Side-chain swaps in an antibody Fv directed at an AHH domain-containing protein

The antibody covered a largely helical surface of an AHH domain-containing protein from Cystobacterineae, where charged side chains lay among small nonpolar patches and short loops. All structures and binding effects described here were computed, and would have to be confirmed by experiment.

Target sequence: MDAEGPEHHIATDKWTDATHSGGPWTPKFQRIFDRAGMSLNDPANKVRVKGHQGPHPQAYHERIYERLDEATKGCSSIQQCQKVLTAELQRLAKLLSTEGSSLNKLVTRSP

Starting design: VH: QVQLVQSGAEVKKPGSSVKVSCKASGYSFSYLLIHWVRQAPGQGLEWIGYIESEEGLIEYNQKFKDKATITADESTNTAYMELSSLRSEDTAVYYCARFLDLHDYWGQGTLVTVSS VL: DIQMTQSPSTLSASVGDRVTITCSASSSNLFLHWYQQKPGKAPKLLIYTVDDLKSGVPARFSGSGSGTEFTLTISSLQPDDFATYYCHQDLLSPSTFGQGTKVEVK

Predicted structure:
Amino acid sequence: MDAEGPEHHIATDKWTDATHSGGPWTPKFQRIFDRAGMSLNDPANKVRVKGHQGPHPQAYHERIYERLDEATKGCSSIQQCQKVLTAELQRLAKLLSTEGSSLNKLVTRSP
Amino acid sequence: QVQLVQSGAEVKKPGSSVKVSCKASGYSFSYLLIHWVRQAPGQGLEWIGYIESEEGLIEYNQKFKDKATITADESTNTAYMELSSLRSEDTAVYYCARFLDLHDYWGQGTLVTVSS
Amino acid sequence: DIQMTQSPSTLSASVGDRVTITCSASSSNLFLHWYQQKPGKAPKLLIYTVDDLKSGVPARFSGSGSGTEFTLTISSLQPDDFATYYCHQDLLSPSTFGQGTKVEVK
């Protein structure tokens, strides 16, 4: 039996006020999602990863933020920002689901 | 400003190899993501493959998996592509690029000429 | 692999003409980009994600499409627009370019 596990946020919604893992991360992600008119609960921001182990380390949140920030930097309309944010979230979902990627290892705690 | 600067043109004999470099500068991020694209004389653009250094991922177009070897040196922000067993049909301009939807960055191209 | 077929392969046009180039993809749910390339130069992004105009690109360029069919339109061709145009997708591996459309002087 191979459970896919529950859905997890790519960009976290759980670090609004904490300094854990170099946070707070949720306000940083919220700023990006607001430019795109997207909720952190948007299906594009969710992924299932076999062997997922939370909570995620600081390195995970740093990498997610860096990639989402780069992908959306300079977008000007809500529609433009939504398309580029969604595209990058799809790429991140693929990376997170790819055994052996650095992001996959961070969320499965594999060596 | 992100810039991709490639190594200079090469003239090579059939059967030899060549290594093209692509140095990235001007960005604040900790990772290198570089695509390689070739364009034979008078022909269209063909994607060769890419490297993403932070994720440890290298992917190739199946057409080029036995021809090209893509590597990176993170300490110098430089990606490399080595072409082996060169043949005359490998004559092309080789570009490095970074694709990110609204952001595109291309190197100036490296002409590799294979002739006897 | 995604196949992307542009039409036409070559197009003869005059300054002031409306030019339309199509790209047909073998799979849906792609965000297509359009590039312009002049001889001896790297490709230049014109349109990203189907219909978003890159900053600094003249407003006479526009993109449209959905599903598997996409178009690039130049509303009034200018002398600077004689070039080769490529559609491109980078969402699915391998990344794929159309074969190109050369727009040349009639």

Residues were numbered sequentially along each chain. At the outset, the heavy chain reached from Arg63 and Glu70 of the target to its Arg91 and Leu103, while the light chain lay along the target helix bearing Gln80, Lys83 and Gln90. Each trial was built on, and compared with, the best design so far, termed the reference.

Trial 1. Light-chain Leu91, which rested against target Gln90, was replaced with aspartate. Binding was modelled for Leu91Asp, and the swap hurt it severely. The variant could not be placed on the target with confidence. Exchanging a nonpolar side chain for a short, charged one probably sacrificed packing and added a cost for stripping away water.

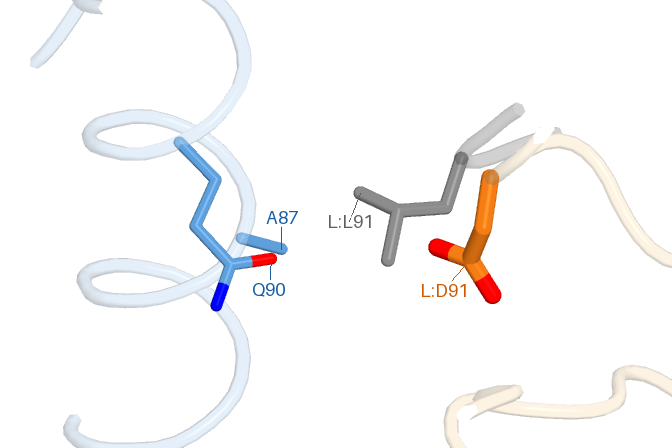
Light-chain Leu91Asp laid onto the earlier pose near target Ala87 and Gln90, with the old side chain gray, the new one orange and target residues blue. Dashes in these pictures mark polar contacts in a single prediction; the text follows the consensus of the predictions, so the two can differ.

Trial 2. Heavy-chain Leu102Glu altered a CDR-H3 residue that lay against target Cys75 and Val84. The computed verdict was a large loss. No reliable binding arrangement emerged, plausibly because this nonpolar patch offered a carboxylate nothing to compensate for its burial.

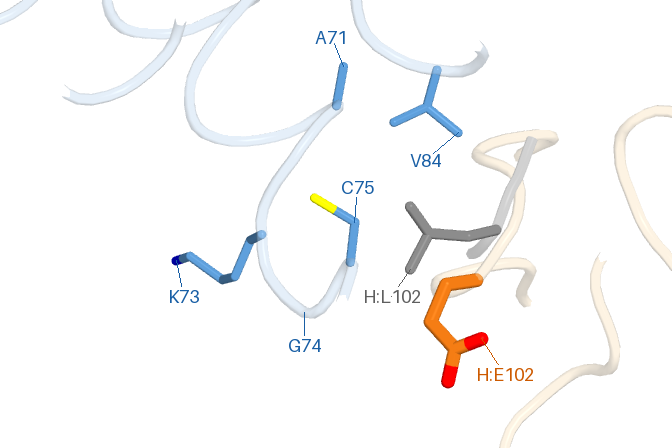
Heavy-chain Leu102Glu laid onto the earlier pose near target Gly74, Cys75 and Val84.

Trial 3. Light-chain Phe31Tyr and Leu91Arg were made together; the phenylalanine had contacted target Lys83 and Ala87, and the leucine target Gln90. The pair appeared to leave predicted affinity far lower. The position of the antibody became uncertain. Both swaps put polar groups at packing positions, which may have been costly, but their effects could not be separated.

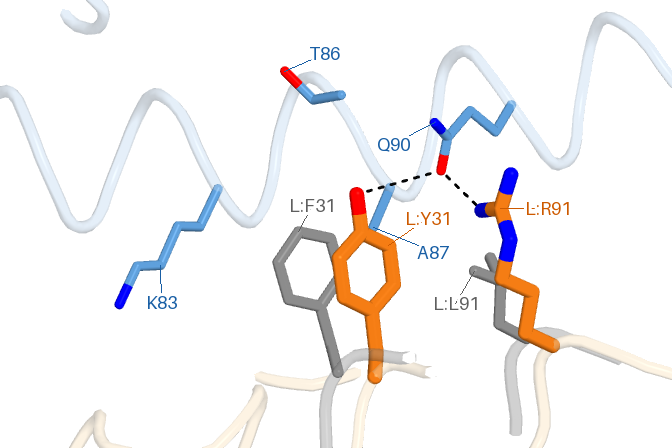
Light-chain Phe31Tyr and Leu91Arg with target Lys83, Thr86, Ala87 and Gln90.

Trial 4. Heavy-chain Leu57Met was combined with light-chain Asp52Asn. The leucine had leaned on target Leu95, while the aspartate had touched target Gln80 and formed a salt bridge with Lys83. With both in place, the target was predicted to be engaged far less well than by the reference, still the starting design. No dependable complex was obtained. Removing a negative charge beside the lysine was a likely cause, although the methionine may also have contributed.

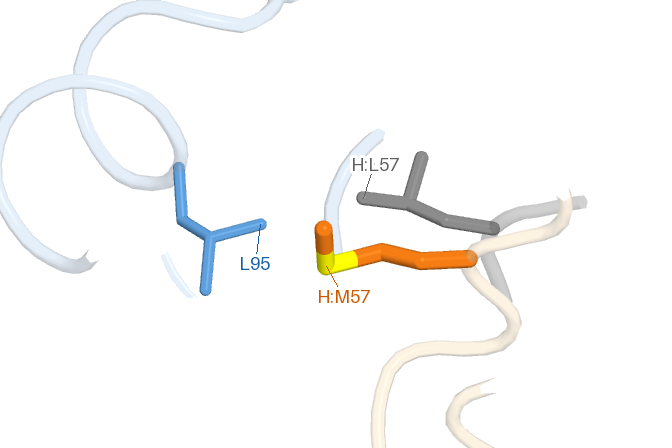
Heavy-chain Leu57Met laid onto the earlier pose beside target Leu95.

Trial 5. Heavy-chain Tyr31Arg replaced a residue that lay against target Glu66 and Arg67 and hydrogen-bonded to Glu70. On evaluation, the swap helped predicted binding, and the variant became the reference. The arginine formed a salt bridge with target Glu70 and kept contact with Arg67. The new charge pair apparently outweighed both the nearby like charge and the loss of neighbouring interactions: heavy-chain Ser30 no longer hydrogen-bonded to target Glu66, and heavy-chain Phe29 left target Glu70.

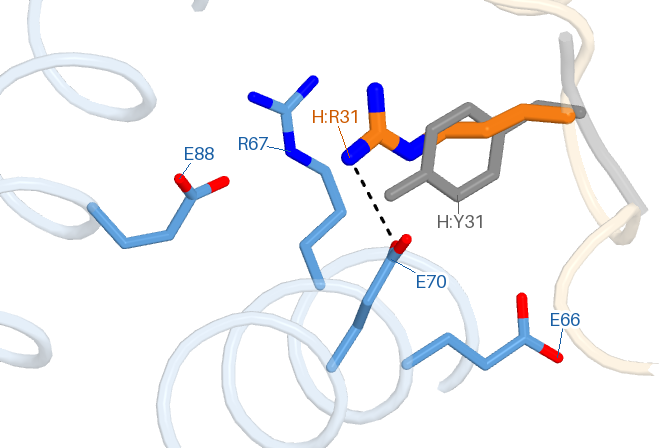
Heavy-chain Tyr31Arg with target Glu66, Arg67, Glu70 and Glu88.

Trial 6. Heavy-chain Ser30Thr and Leu57Val changed residues that by then only grazed target Glu66 and Leu95, respectively. The prediction was a gain, and both were carried forward. The threonine brushed target Glu70, and the valine settled against target Ser101. The shorter, branched valine may have fitted that loop better, but neither swap was tested alone.

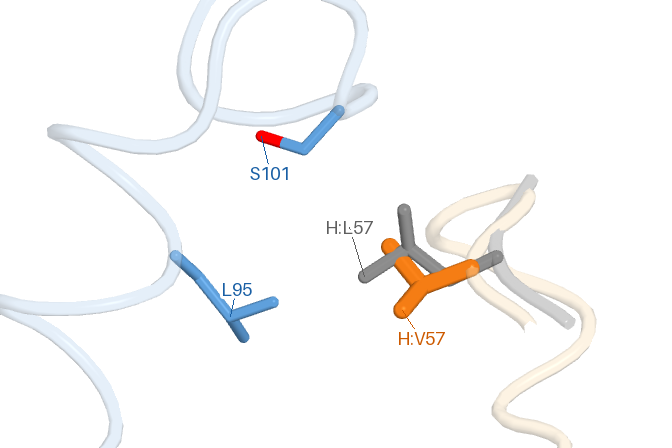
Heavy-chain Leu57Val with target Leu95 and Ser101.

Trial 7. Heavy-chain Arg98, a salt-bridge partner of target Glu70, was changed to leucine. Arg98Leu seemed to leave computed affinity much lower. The variant had no well-defined placement on the target. Leucine lacks both the charge and the reach of arginine, and the result suggested that this bridge was needed even with heavy-chain Arg31 available to the same glutamate.

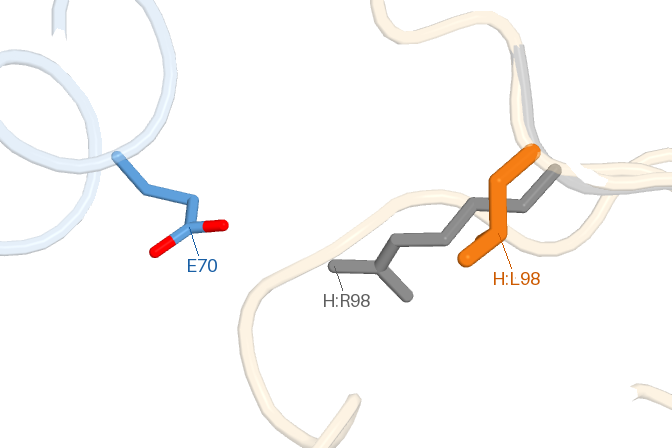
Heavy-chain Arg98Leu with target Glu70.

Trial 8. Heavy-chain Arg31Gly was paired with heavy-chain Asp101Trp. The arginine had contacted target Arg67 and bridged to Glu70; the aspartate had touched target Val84 and bridged to Arg91. With these swaps, modelled engagement fell far below that of the reference. No trustworthy arrangement was found. Lost charge pairing, the flexibility of glycine and the bulk of tryptophan were all possible causes.

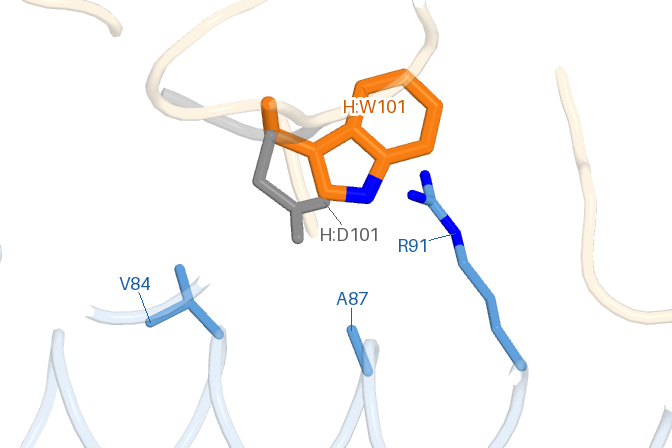
Heavy-chain Asp101Trp with target Val84, Ala87 and Arg91.

Trial 9. Heavy-chain Glu54Asp shortened a side chain that lay against target Arg63 and formed a salt bridge with it, close to the like-charged Glu66. The swap neither clearly helped nor hurt computed binding, and was not kept. Backbone hydrogen bonds to target Arg63 and Ser102 took the place of the bridge. These, with less repulsion from the target glutamate, may have balanced its loss.

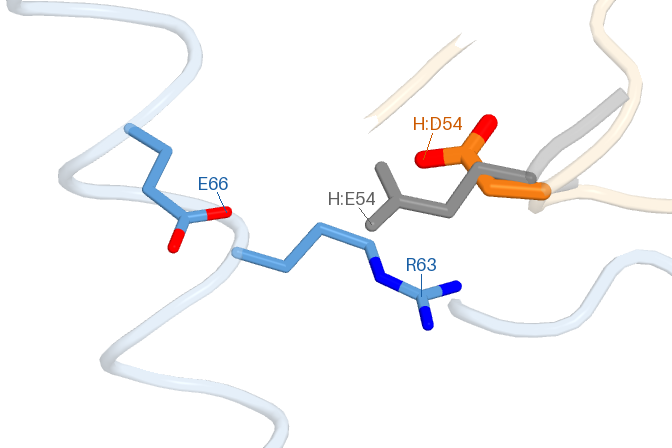
Heavy-chain Glu54Asp with target Arg63 and Glu66.

Trial 10. Light-chain Tyr48Trp enlarged a framework residue that hydrogen-bonded to target Gln80 and sat against both Gln80 and Val84. The modelled result was a loss. The tryptophan contacted target Lys83 and Val84 without the hydrogen bond. Heavy-chain Leu102 and light-chain Phe31 gained contact with target Gln80 and Gln90, respectively, but heavy-chain Leu100 parted from target Glu70 and Ala71, and heavy-chain Asp101 from target Val84. The larger ring probably disturbed the seating of CDR-H3.

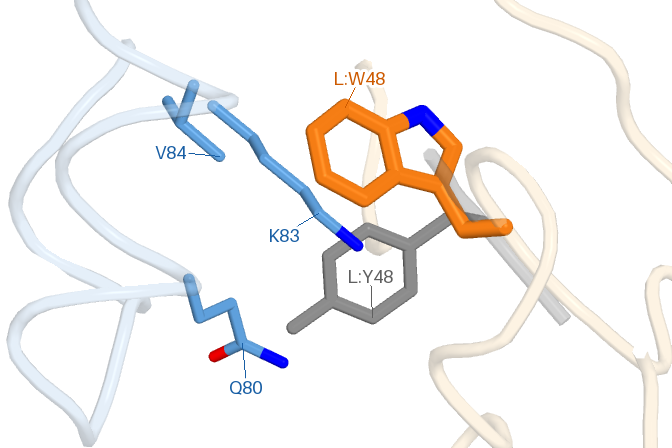
Light-chain Tyr48Trp with target Gln80, Lys83 and Val84.

Trial 11. Heavy-chain Glu54Ser removed the carboxylate that paired with target Arg63 and lay near Glu66. It appeared to leave predicted affinity about where it was, so the reference stood. The serine made only glancing contact with target Arg63 and Ser102. As with aspartate, this implied that the glutamate gave little net benefit, perhaps because attraction and repulsion nearly cancelled.

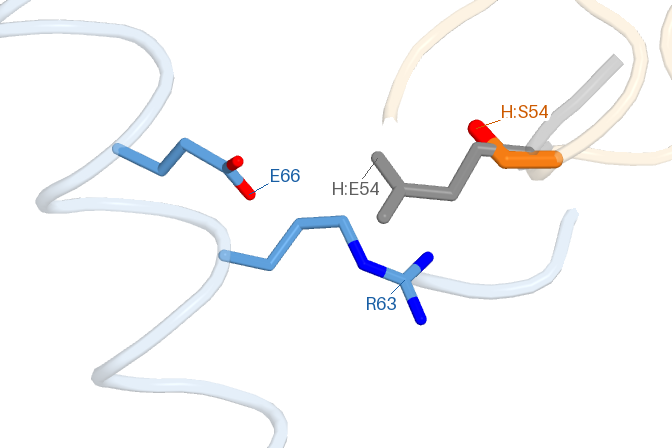
Heavy-chain Glu54Ser with target Arg63 and Glu66.

Trial 12. Light-chain Leu91Tyr put an aromatic ring where leucine had met target Gln90. With tyrosine there, the target was expected to be bound far more weakly than by the reference. The tyrosine kept that contact and added a hydrogen bond to the same glutamine, while light-chain Phe31 lost its packing with target Lys83. These changes hardly explained so large a drop, but together with the aspartate result they suggested a preference for a moderately sized aliphatic side chain.

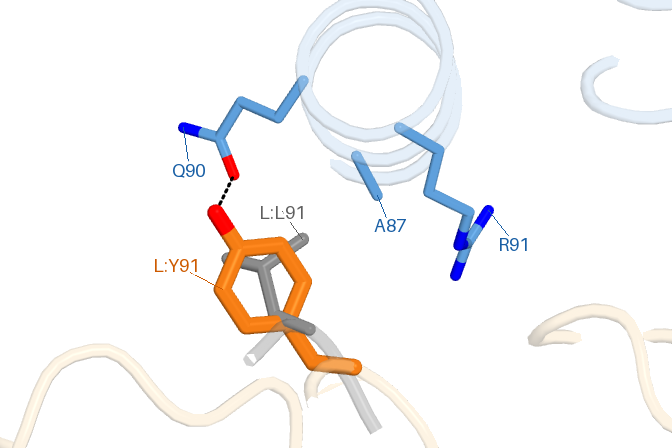
Light-chain Leu91Tyr with target Ala87, Gln90 and Arg91.

Trial 13. Light-chain Asn29Ile changed a CDR-L1 residue that had no persistent contact with the target. When binding was modelled, the swap helped, and it entered the reference. The isoleucine made no lasting contact either, although light-chain Leu91 now rested against target Arg91. An indirect effect on loop shape was possible, but the contacts did not establish a cause.

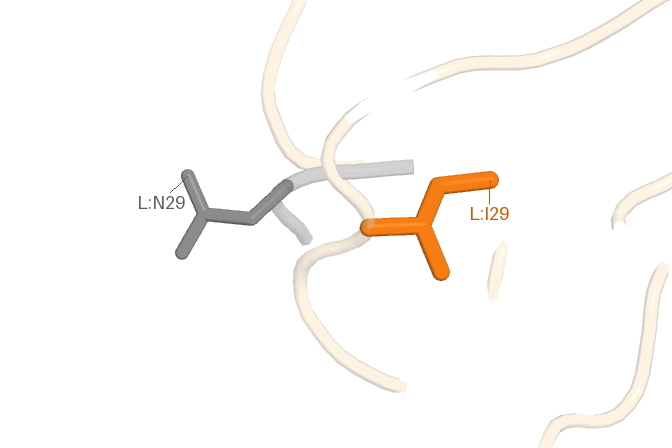
Light-chain Asn29Ile, with no target residue near enough to be drawn.

Trial 14. Heavy-chain Leu100Val trimmed a side chain that lay against target Glu70 and Ala71. The computed verdict was roughly neutral, and leucine was retained. The valine only skimmed target Glu88 and Arg91, which suggested that the packing of the leucine contributed little.

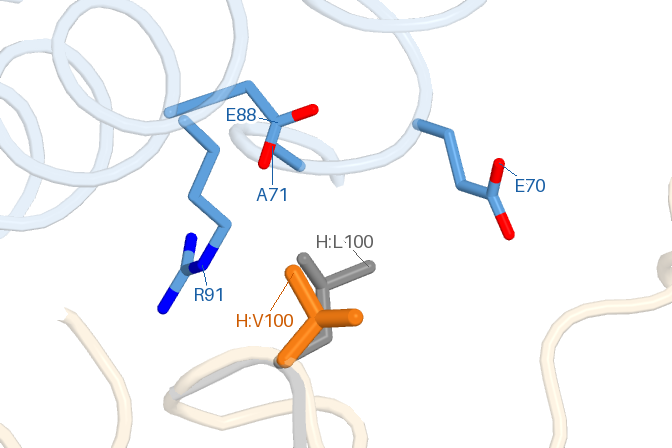
Heavy-chain Leu100Val with target Glu70, Ala71, Glu88 and Arg91.

Trial 15. Light-chain Phe31Tyr was combined with light-chain Thr49Gln. The phenylalanine had covered target Lys83, Thr86 and Ala87, while the threonine had touched Lys83 and made a backbone hydrogen bond to it. Together the swaps seemed to leave predicted affinity much lower. The tyrosine lacked the contact with target Thr86; the glutamine kept the old interactions, reached target Val84 and added hydrogen bonds to the backbone of Lys83 and Val84. Those bonds may not have repaid the burial of extra polar groups, though neither swap could be singled out.

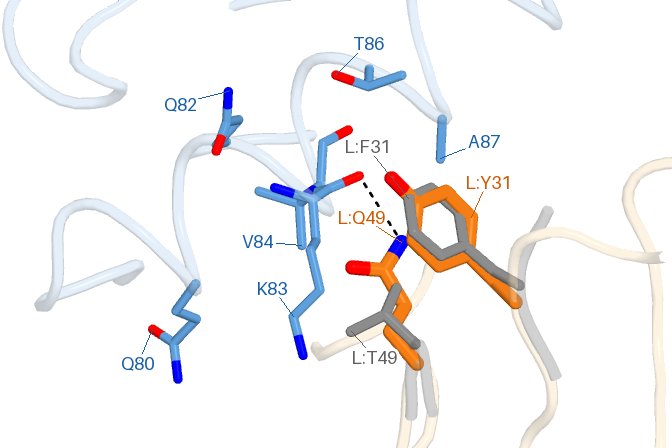
Light-chain Thr49Gln and Phe31Tyr with target Lys83, Val84, Thr86 and Ala87.

Trial 16. Heavy-chain Glu52Asp and Glu55Val were made together. The first glutamate had formed a salt bridge with target Arg67. The second had bridged to target Arg63, lain against Leu95 and Leu103, and hydrogen-bonded to the backbone of Ser102 and Leu103. With both in place, predicted engagement roughly matched the reference, which was retained. The aspartate preserved its bridge, while the valine kept only the packing and a backbone-to-backbone bond with target Ser102. Nonpolar contact with the target leucines may have made up for the lost polar interactions.

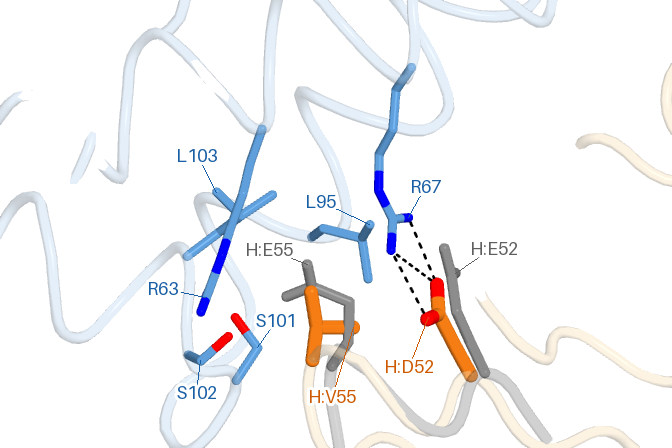
Heavy-chain Glu55Val and Glu52Asp with target Arg63, Arg67, Leu95, Ser102 and Leu103.

Trial 17. Light-chain Thr49Val exchanged a hydroxyl for a methyl group in the residue that touched target Lys83 and made a backbone hydrogen bond to it. The swap hurt modelled binding and was set aside. Both interactions persisted, so the contacts did not explain the loss. A small polar side chain may simply have suited these charged surroundings better.

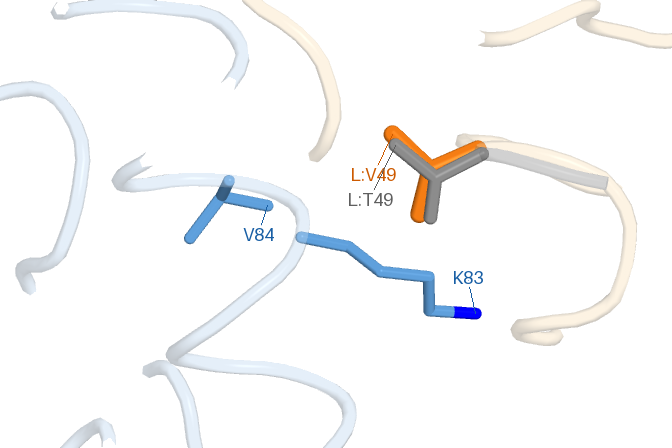
Light-chain Thr49Val with target Lys83 and Val84.

The best design was that of trial 13, which carried heavy-chain Ser30Thr, Tyr31Arg and Leu57Val with light-chain Asn29Ile. It was predicted to bind far better than the starting design, and its interface was modelled with confidence.

Final design: VH: QVQLVQSGAEVKKPGSSVKVSCKASGYSFTRLLIHWVRQAPGQGLEWIGYIESEEGVIEYNQKFKDKATITADESTNTAYMELSSLRSEDTAVYYCARFLDLHDYWGQGTLVTVSS VL: DIQMTQSPSTLSASVGDRVTITCSASSSILFLHWYQQKPGKAPKLLIYTVDDLKSGVPARFSGSGSGTEFTLTISSLQPDDFATYYCHQDLLSPSTFGQGTKVEVK

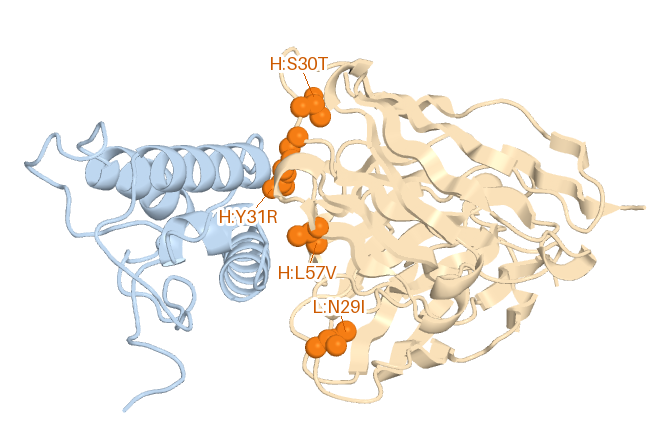
The whole final complex, with the target pale blue, the antibody pale orange and side chains that differ from the start as orange spheres.

Overall, the predictions favored complementary charges arranged around closely fitted nonpolar contacts. Heavy-chain Arg31 and Arg98 both paired with target Glu70, the former also reaching Glu88, and single swaps supported arginine at each position. Acidic residues met the basic ones of the target: heavy-chain Asp101 faced Arg91, heavy-chain Glu52 and Glu59 faced Arg67 and Lys94, and light-chain Asp51 and Asp52 faced Lys83, although none of these was tested alone.

For packing, the predictions favored leucine at light-chain 91 and heavy-chain 102, tyrosine at light-chain 48 and threonine at light-chain 49, with isoleucine at light-chain 29 just outside the interface. Support for light-chain Phe31 and heavy-chain Thr30 and Val57 came only from paired swaps. Heavy-chain positions 54 and 100 tolerated smaller residues, as did 52 and 55 together. The changes to avoid, by these predictions, were removing a positive charge from beside target Glu70, placing a charge at either favored leucine, and enlarging light-chain side chains along the target helix from Gln80 to Gln90, even where doing so added hydrogen bonds.